Q: A tryptophan stands out in the binding site of this target, a DUF2949 domain-containing protein from Cyanophyceae. Here is the target: MTIHTKQGGELQMSPSTYSRLIHFLQEDLSISAASLAVALRHREQDPGPLPMILWQYGLITLDQLEQIYDWMESA

And here is the starting minibinder, 84 residues long: SDEEEEEKVLEVMNQMIEQIINGIKNIDDPKELEKVKILFNDKVFKIMLSEYAEENGVDYSDDDLKEFRKKLMEQIDELIEKAQ

Here is the predicted structure of the unmutated complex.
Amino acid sequence: MTIHTKQGGELQMSPSTYSRLIHFLQEDLSISAASLAVALRHREQDPGPLPMILWQYGLITLDQLEQIYDWMESA
Amino acid sequence: SDEEEEEKVLEVMNQMIEQIINGIKNIDDPKELEKVKILFNDKVFKIMLSEYAEENGVDYSDDDLKEFRKKLMEQIDELIEKAQ
């Protein structure tokens, strides 16, 4: 299962949470598709939640990491 | 059975904790590690645990949540102590 972008036409399962996360990252935090691709590549070798990988590789700030989790709690 | 589900919950939670620790074990700054502890509050930990639990088809209790968050905090505290 790869990342689903904003469309998420069939939002029926746990992976749909990642599609909504990707949309939030791109639209609200302006994270580029290239940066997301980098993080997803590293996710295969660096275990952990996607937001932690983004932060670990300097693709988001700690403040943005907090915003991601605030969004996850409210969504 | 209840025992089989409990073992799955433990497995999933330990796996998640290990993944988080592996992601931050290279952080040498104790102030950054403290910020990570603040970020992984009850709410955030529940969101992450729910993702892993749903994928594995298991349920967890509030006591499970508290126990495993405490384990995470203890392991981060060990990293902070080591970094000092």
């Amino acid at each position: 299962m790869t990342i689903h972008t904003k469309q998420g036409g069939e939002l029926q399962m746990s992976p749909s949470t990642y599609s909504r996360l990707i949309h939030f990252l791109q639209e609200d935090l302006s994270i580029s598709a290239a940066s997301l691709a980098v993080a997803l590549r590293h996710r295969e070798q660096d275990p952990g939640p996607l937001p932690m990988i983004l932060w670990q590789y300097g693709l988001i700030t700690l403040d943005q990491l907090e915003q991601i989790y605030d969004w996850m709690e409210s969504a | 059975s209840d025992e089989e589900e409990e073992e799955k919950v433990l497995e999933v939670m330990n796996q998640m904790i290990e993944q988080i620790i592996n992601g931050i074990k290279n952080i040498d700054d104790p102030k950054e590690l403290e910020k990570v502890k603040i970020l992984f509050n009850d709410k955030v930990f529940k969101i992450m645990l729910s993702e892993y639990a749903e994928e594995n088809g298991v349920d967890y209790s509030d006591d499970d949540l508290k126990e495993f968050r405490k384990k995470l905090m203890e392991q981060i505290d060990e990293l902070i102590e080591k970094a000092q």

What kind of evidence is there?

A: Every structure and every effect on binding is computed, not measured. Each design mutates the best design so far and is compared with it.

Q: What does E32R+F40L+E51A+Y52W do to the starting binder?

A: Predicted binding is reduced. Neither version has a reliable placement on the target, so contacts cannot explain the loss.

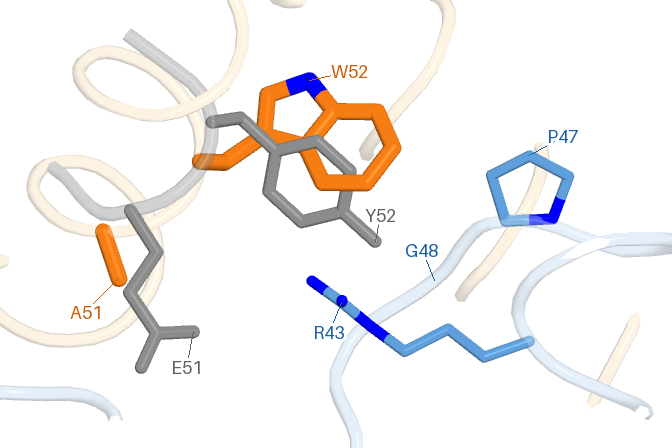
Y52W and E51A near target Arg43, Pro47 and Gly48, with the old binder overlaid on the new pose, old side chains gray, new ones orange and target residues blue. Throughout, dashed lines are the polar contacts of just the one model drawn; the text counts only contacts that most of the models share.

Q: And G23R+N26R+I27Y+E54Q?

A: This is a predicted gain, and all four mutations are carried forward. The binder now has a defined placement. On its first helix, Arg23 lies against target Trp55 and Gln56 and hydrogen-bonds to the Trp55 backbone, while Tyr27 grazes target Trp55 and Leu62. Binder Gln54 brushes target Gln12, and Arg26 finds no lasting partner. The credit belongs to the group.

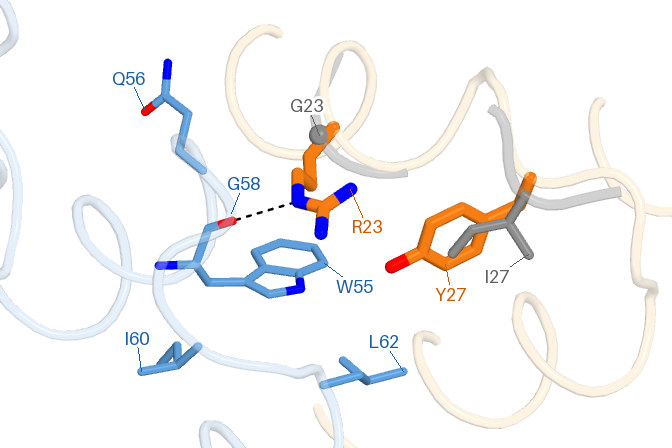
G23R and I27Y near target Trp55, Gln56 and Leu62, with the old binder overlaid on the new pose.

Q: What about K46D, in the third helix?

A: Predicted binding is unchanged. A few contacts appear elsewhere, but neither side chain engages the target, which probably makes the charge reversal harmless. Lys46 stays.

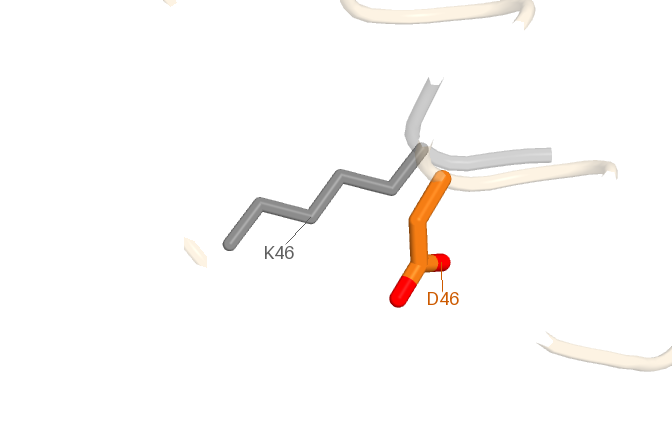
K46D, with no target residue close enough to draw.

Q: How does D59E fare?

A: It comes out level in the prediction and is not kept. Neither acid holds on to the target from this binder loop.

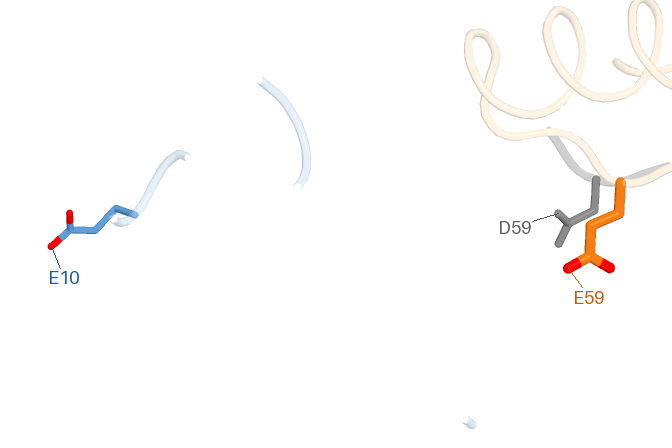
D59E with target Glu10.

Q: What happens with R23Y+E51W+Y52E+Y60Q?

A: Predicted binding is about the same, so the set is dropped. Binder Tyr23 reproduces the arginine's contacts, including the hydrogen bond. Binder Trp51 trades target Pro49 for Thr17, Tyr18, Leu21 and Met72. Binder Glu52 gives up the tyrosine's contact with target Pro47 but hydrogen-bonds to the Gly48 backbone, and position 60 stays unengaged. The binder shifts, and gains and losses may cancel.

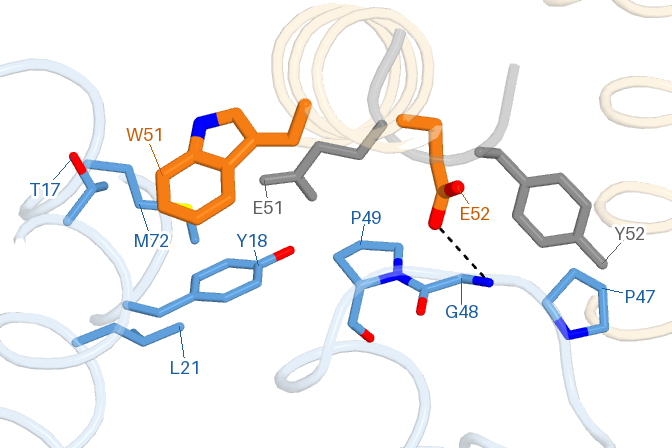
E51W and Y52E with target Thr17, Tyr18, Leu21, Gly48, Pro49 and Met72.

Q: What does I24A do in the first helix?

A: It improves predicted binding and is kept. The isoleucine rested against target Trp55, which alanine only skims. However, binder Tyr27 now hydrogen-bonds to that tryptophan, and binder Gln19 and Arg26 to the target backbone at Pro47 and Gln56, respectively. The smaller side chain probably lets the helix settle into a better fit.

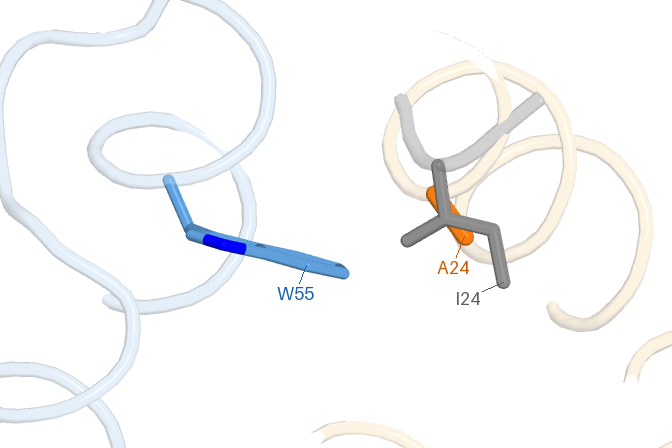
I24A beside target Trp55.

Q: And Y60L?

A: The prediction shows no real change, and Tyr60 remains. Neither residue has a stable target contact from this loop, although binder Phe40 picks up target Leu65.

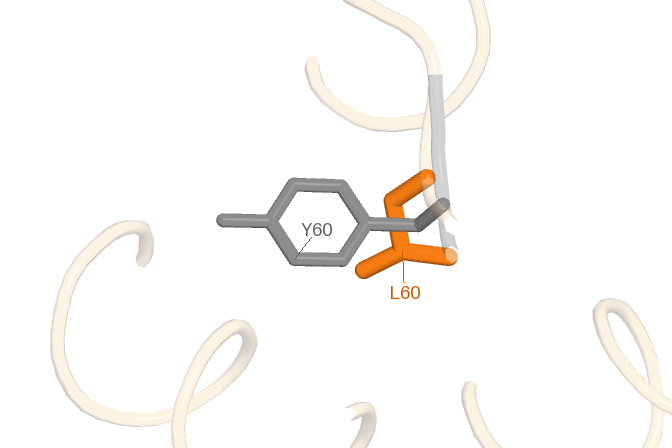
Y60L, with no target residue near enough to show.

Q: What about I20V?

A: Predicted binding is unchanged, so Ile20 stays. Valine, a carbon shorter, only grazes target Met52 and Trp55, where isoleucine sat snugly. Binder Phe40 again reaches target Leu65, which may compensate.

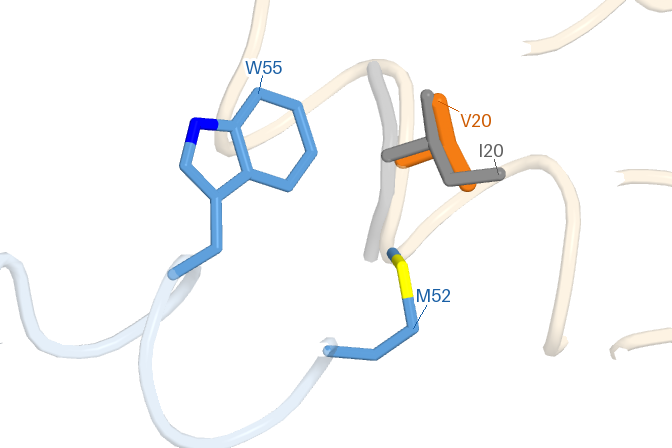
I20V beside target Met52 and Trp55.

Q: How does Q19E+K35E+L39E+V44A turn out?

A: It is a large predicted loss, and the binder can no longer be placed reliably. Binder Gln19 had hydrogen-bonded to target Gln56 and the Pro47 backbone, and Lys35 had brushed target Leu62. Binder Leu39 had covered target Leu62, Leu65 and Glu66, and Val44 target Tyr69. Removing hydrophobic cover while adding acids near target Asp63 and Glu66 is a plausible cause, though no mutation is isolated.

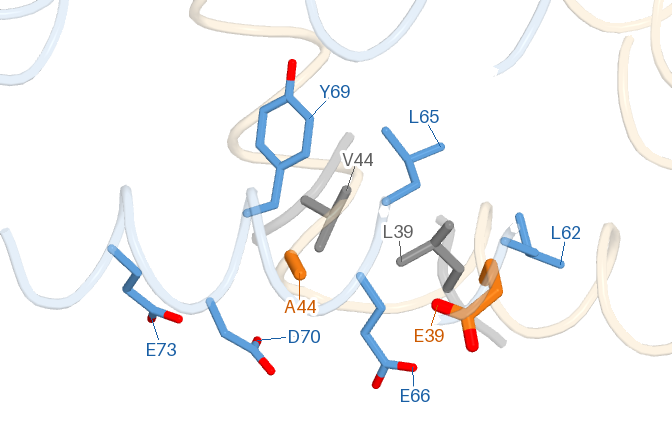
L39E and V44A with target Leu62, Leu65, Glu66 and Tyr69.

Q: And R26F+L39K+K43Y+E55N?

A: The design comes out behind in the prediction. Binder Phe26 loses the arginine's hydrogen bond to the target Gln56 backbone, and Tyr43 loses the lysine's contact with target Glu73. Binder Lys39 forms salt bridges with target Asp63 and Glu66 but leaves Leu65. Binder Asn55 lacks the glutamate's salt bridge to target Arg43 and hydrogen bond to the Gly48 backbone. The binder also moves, so the blame cannot be assigned.

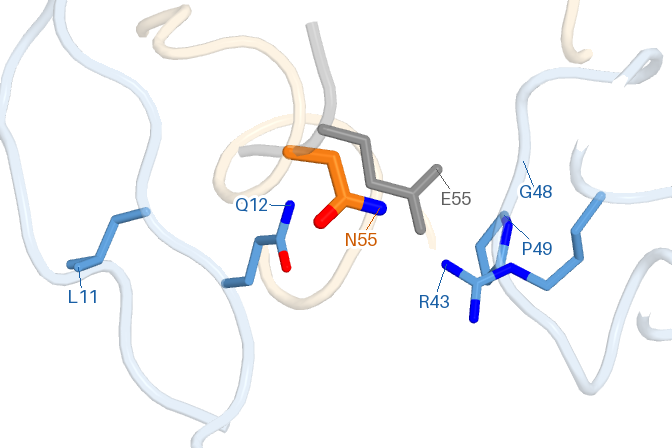
E55N with target Leu11, Gln12, Arg43 and Gly48.

Q: What comes of R23F+F40M+E51D+E55D?

A: Predicted binding is greatly reduced, with no trustworthy placement left. Phenylalanine cannot donate binder Arg23's hydrogen bond, and binder Phe40 had rested on target Met52 and Trp55. The shorter aspartates may fall short of the glutamates' target partners: Pro49 and Tyr69 for binder position 51, Arg43 and Gly48 for position 55. Any of these could contribute.

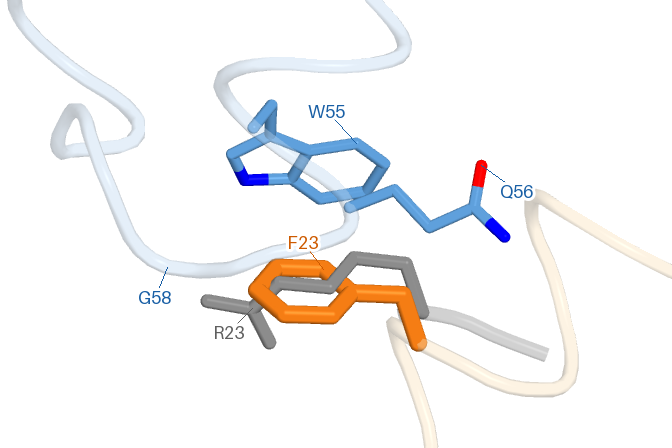
R23F with target Trp55, Gln56 and Gly58.

Q: What does D59E do now that Ala24 is present?

A: Again it leaves predicted binding unchanged and is set aside. Only the aspartate's glancing contact with target Lys6 disappears.

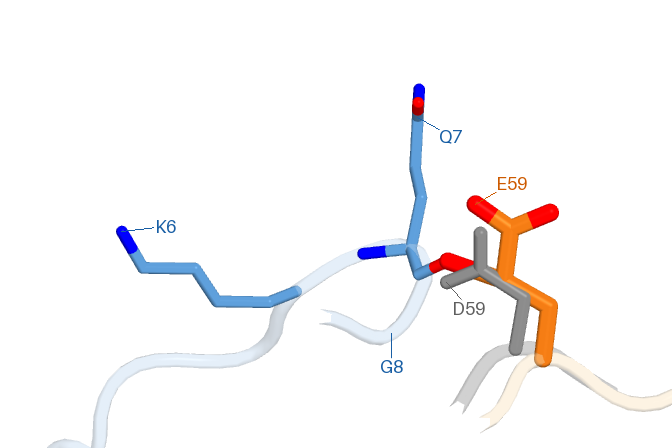
D59E near target Lys6, Gln7 and Gly8.

Q: And A24Y?

A: It falls far behind in the prediction, and the binder's placement becomes uncertain. Alanine sat just within reach of target Trp55. Since isoleucine also does worse than alanine here, the likely explanation is too little room for a large side chain.

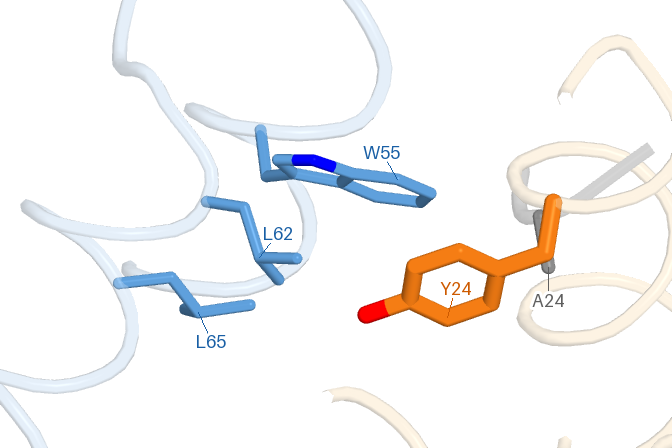
A24Y with target Trp55, Leu62 and Leu65.

Q: What about R23L+R26H+E32V+I47Y?

A: The result is a large predicted loss, with no dependable placement. Both binder arginines had hydrogen-bonded to the target backbone, at Trp55 and Gln56. Binder Glu32 had only brushed target Leu62, while Ile47 had nestled against target Ile3, Tyr69 and Glu73. Lost hydrogen bonds or crowding by the new tyrosine could be responsible.

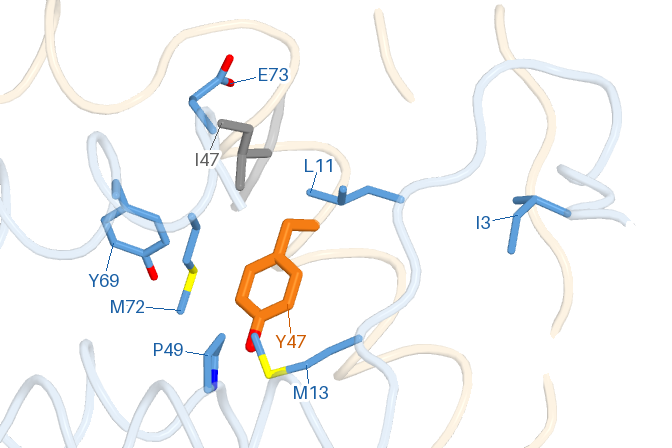
I47Y with target Ile3, Tyr69 and Glu73.

Q: How does Q54E compare?

A: It is level in the prediction, and Gln54 is retained. The binder loses its contact with target Gln12 and the hydrogen bond from its Arg26, so neither seems essential.

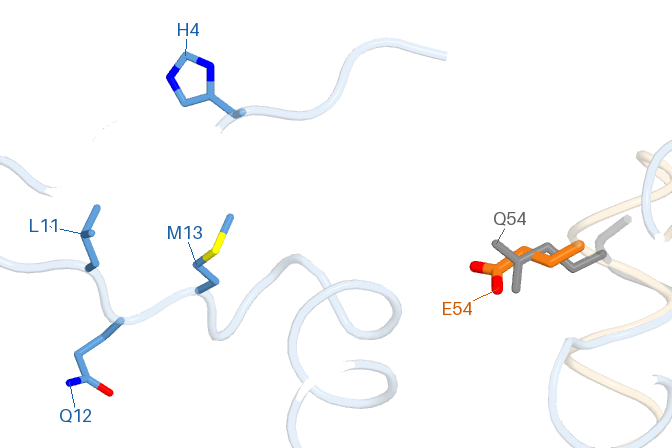
Q54E near target Leu11, Gln12 and Met13.

Q: And R23L+A24M+G57Y+D59Y?

A: Predicted binding drops sharply. Binder Leu23 touches target Met52 and Gln56 but loses the arginine's hold on Trp55. Binder Met24 only skims that tryptophan, and neither loop tyrosine finds a partner. The binder shifts, taking its Ile20 off target Trp55 and its Glu51 off target Pro49. A poorer fit around the tryptophan is a reasonable, unproven explanation.

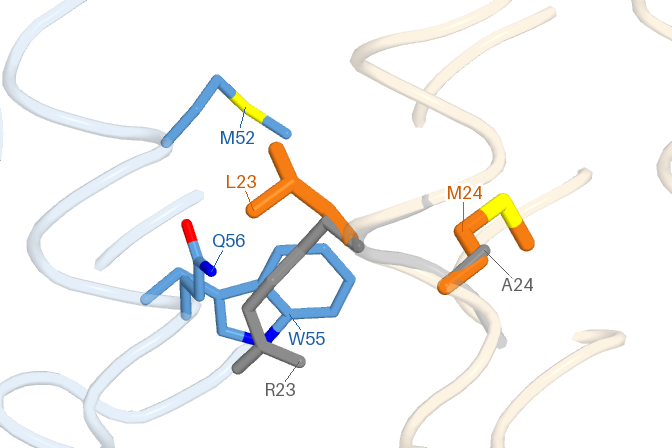
R23L and A24M near target Met52, Trp55 and Gln56, with the old binder overlaid on the new pose.

Q: What does E55I do in the third helix?

A: It gives a large predicted gain and is carried forward. The glutamate's salt bridge to target Arg43 and hydrogen bond to the Gly48 backbone give way to isoleucine lying across target Pro47, Gly48 and Pro49. Proline rings offer a nonpolar surface, and covering it is probably worth more than polar bonds that compete with water. The gain comes even though binder Gln19 loses its bond to target Pro47, and binder Ile47 its contact with target Glu73.

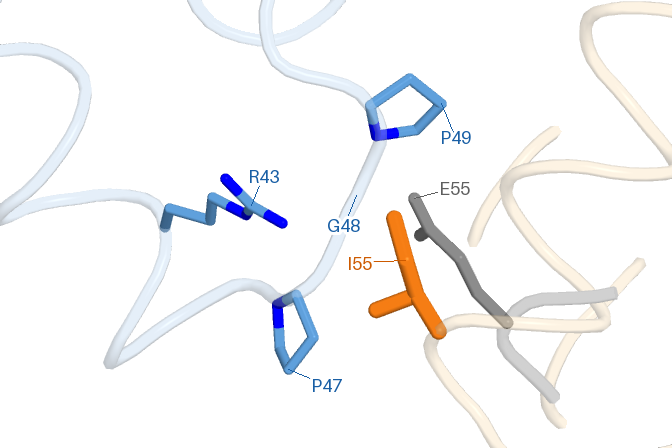
E55I with target Arg43, Pro47, Gly48 and Pro49.

Q: What about Q19S+E32V+K35R+D59E?

A: It comes out ahead in the prediction, and all four mutations are kept. Where lysine merely brushed target Leu62, binder Arg35 lies along it and forms salt bridges with target Asp63 and Glu66. Binder Ser19 has less contact with target Gln56, Val32 still only grazes target Leu62, and Glu59 lets go of target Lys6. The arginine is the likeliest contributor, but it is not tested alone.

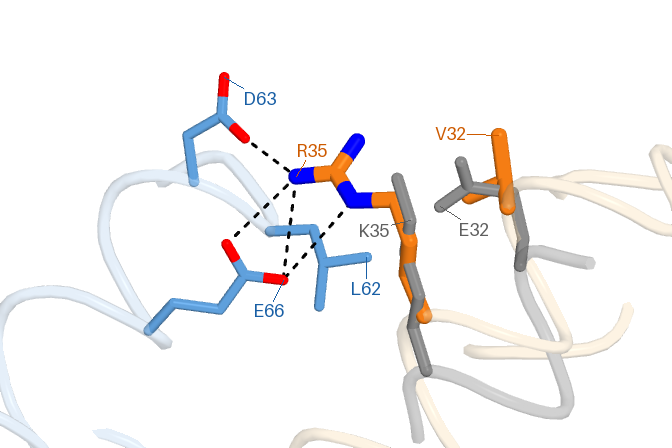
K35R and E32V with target Leu62, Asp63 and Glu66.

Q: And R23G?

A: Predicted binding is reduced, so Arg23 stays. Glycine hardly reaches target Trp55 and Gln56, and the binder shifts. Its Arg26 takes over the backbone hydrogen bond, but its Ile20 leaves target Met52 and Trp55, and its Tyr52 leaves target Met52. This single mutation suggests that a substantial side chain at position 23 helps seat the helix.

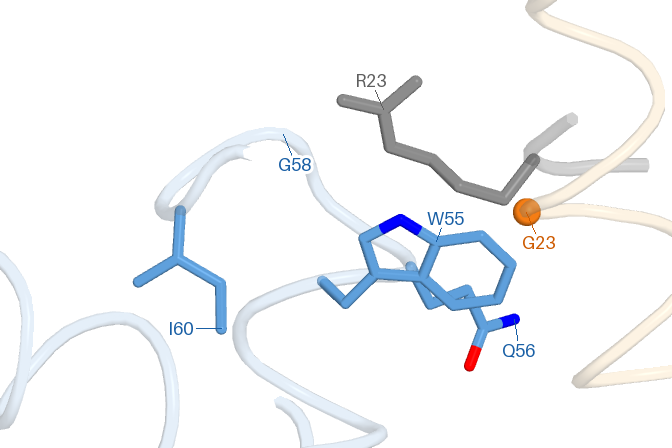
R23G with target Trp55, Gln56 and Gly58.

Q: Which design is best overall?

A: The one carrying Q19S+G23R+I24A+N26R+I27Y+E32V+K35R+E54Q+E55I+D59E, which comes out far ahead of the start in the prediction and has a confidently modelled interface. Its sequence is: SDEEEEEKVLEVMNQMIESIINRAKRYDDPKVLERVKILFNDKVFKIMLSEYAQINGVEYSDDDLKEFRKKLMEQIDELIEKAQ

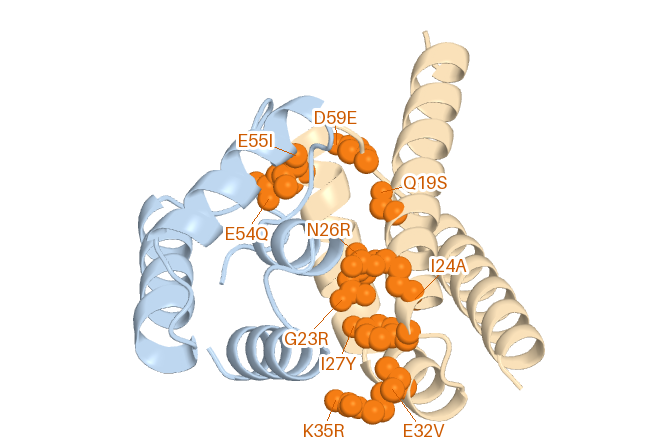
The final complex, with the target pale blue, the binder pale orange and side chains that differ from the start as orange spheres.

Q: What does this target want from a binder?

A: The predictions favor a close fit around target Trp55. That means a small residue at binder position 24 and a long hydrogen-bond donor at 23, such as arginine or possibly tyrosine, with Ile20 and Tyr27 alongside. They also strongly favor hydrophobic isoleucine over glutamate at binder position 55, covering the target's Pro47 to Pro49 loop beside binder Tyr52.

Binder Val36, Leu39, Phe40, Val44, Ile47 and Met48 supply nonpolar cover for target Met52, Leu62, Leu65 and Tyr69. Arginine at binder position 35 appears to suit target Asp63 and Glu66, though that evidence comes from a combined change.

The predictions argue against bulk at binder position 24, glycine at 23 and, less certainly, charges at 39 or acids facing the target's acidic patch. Binder positions 46, 59 and 60 make little difference in the single mutations tried.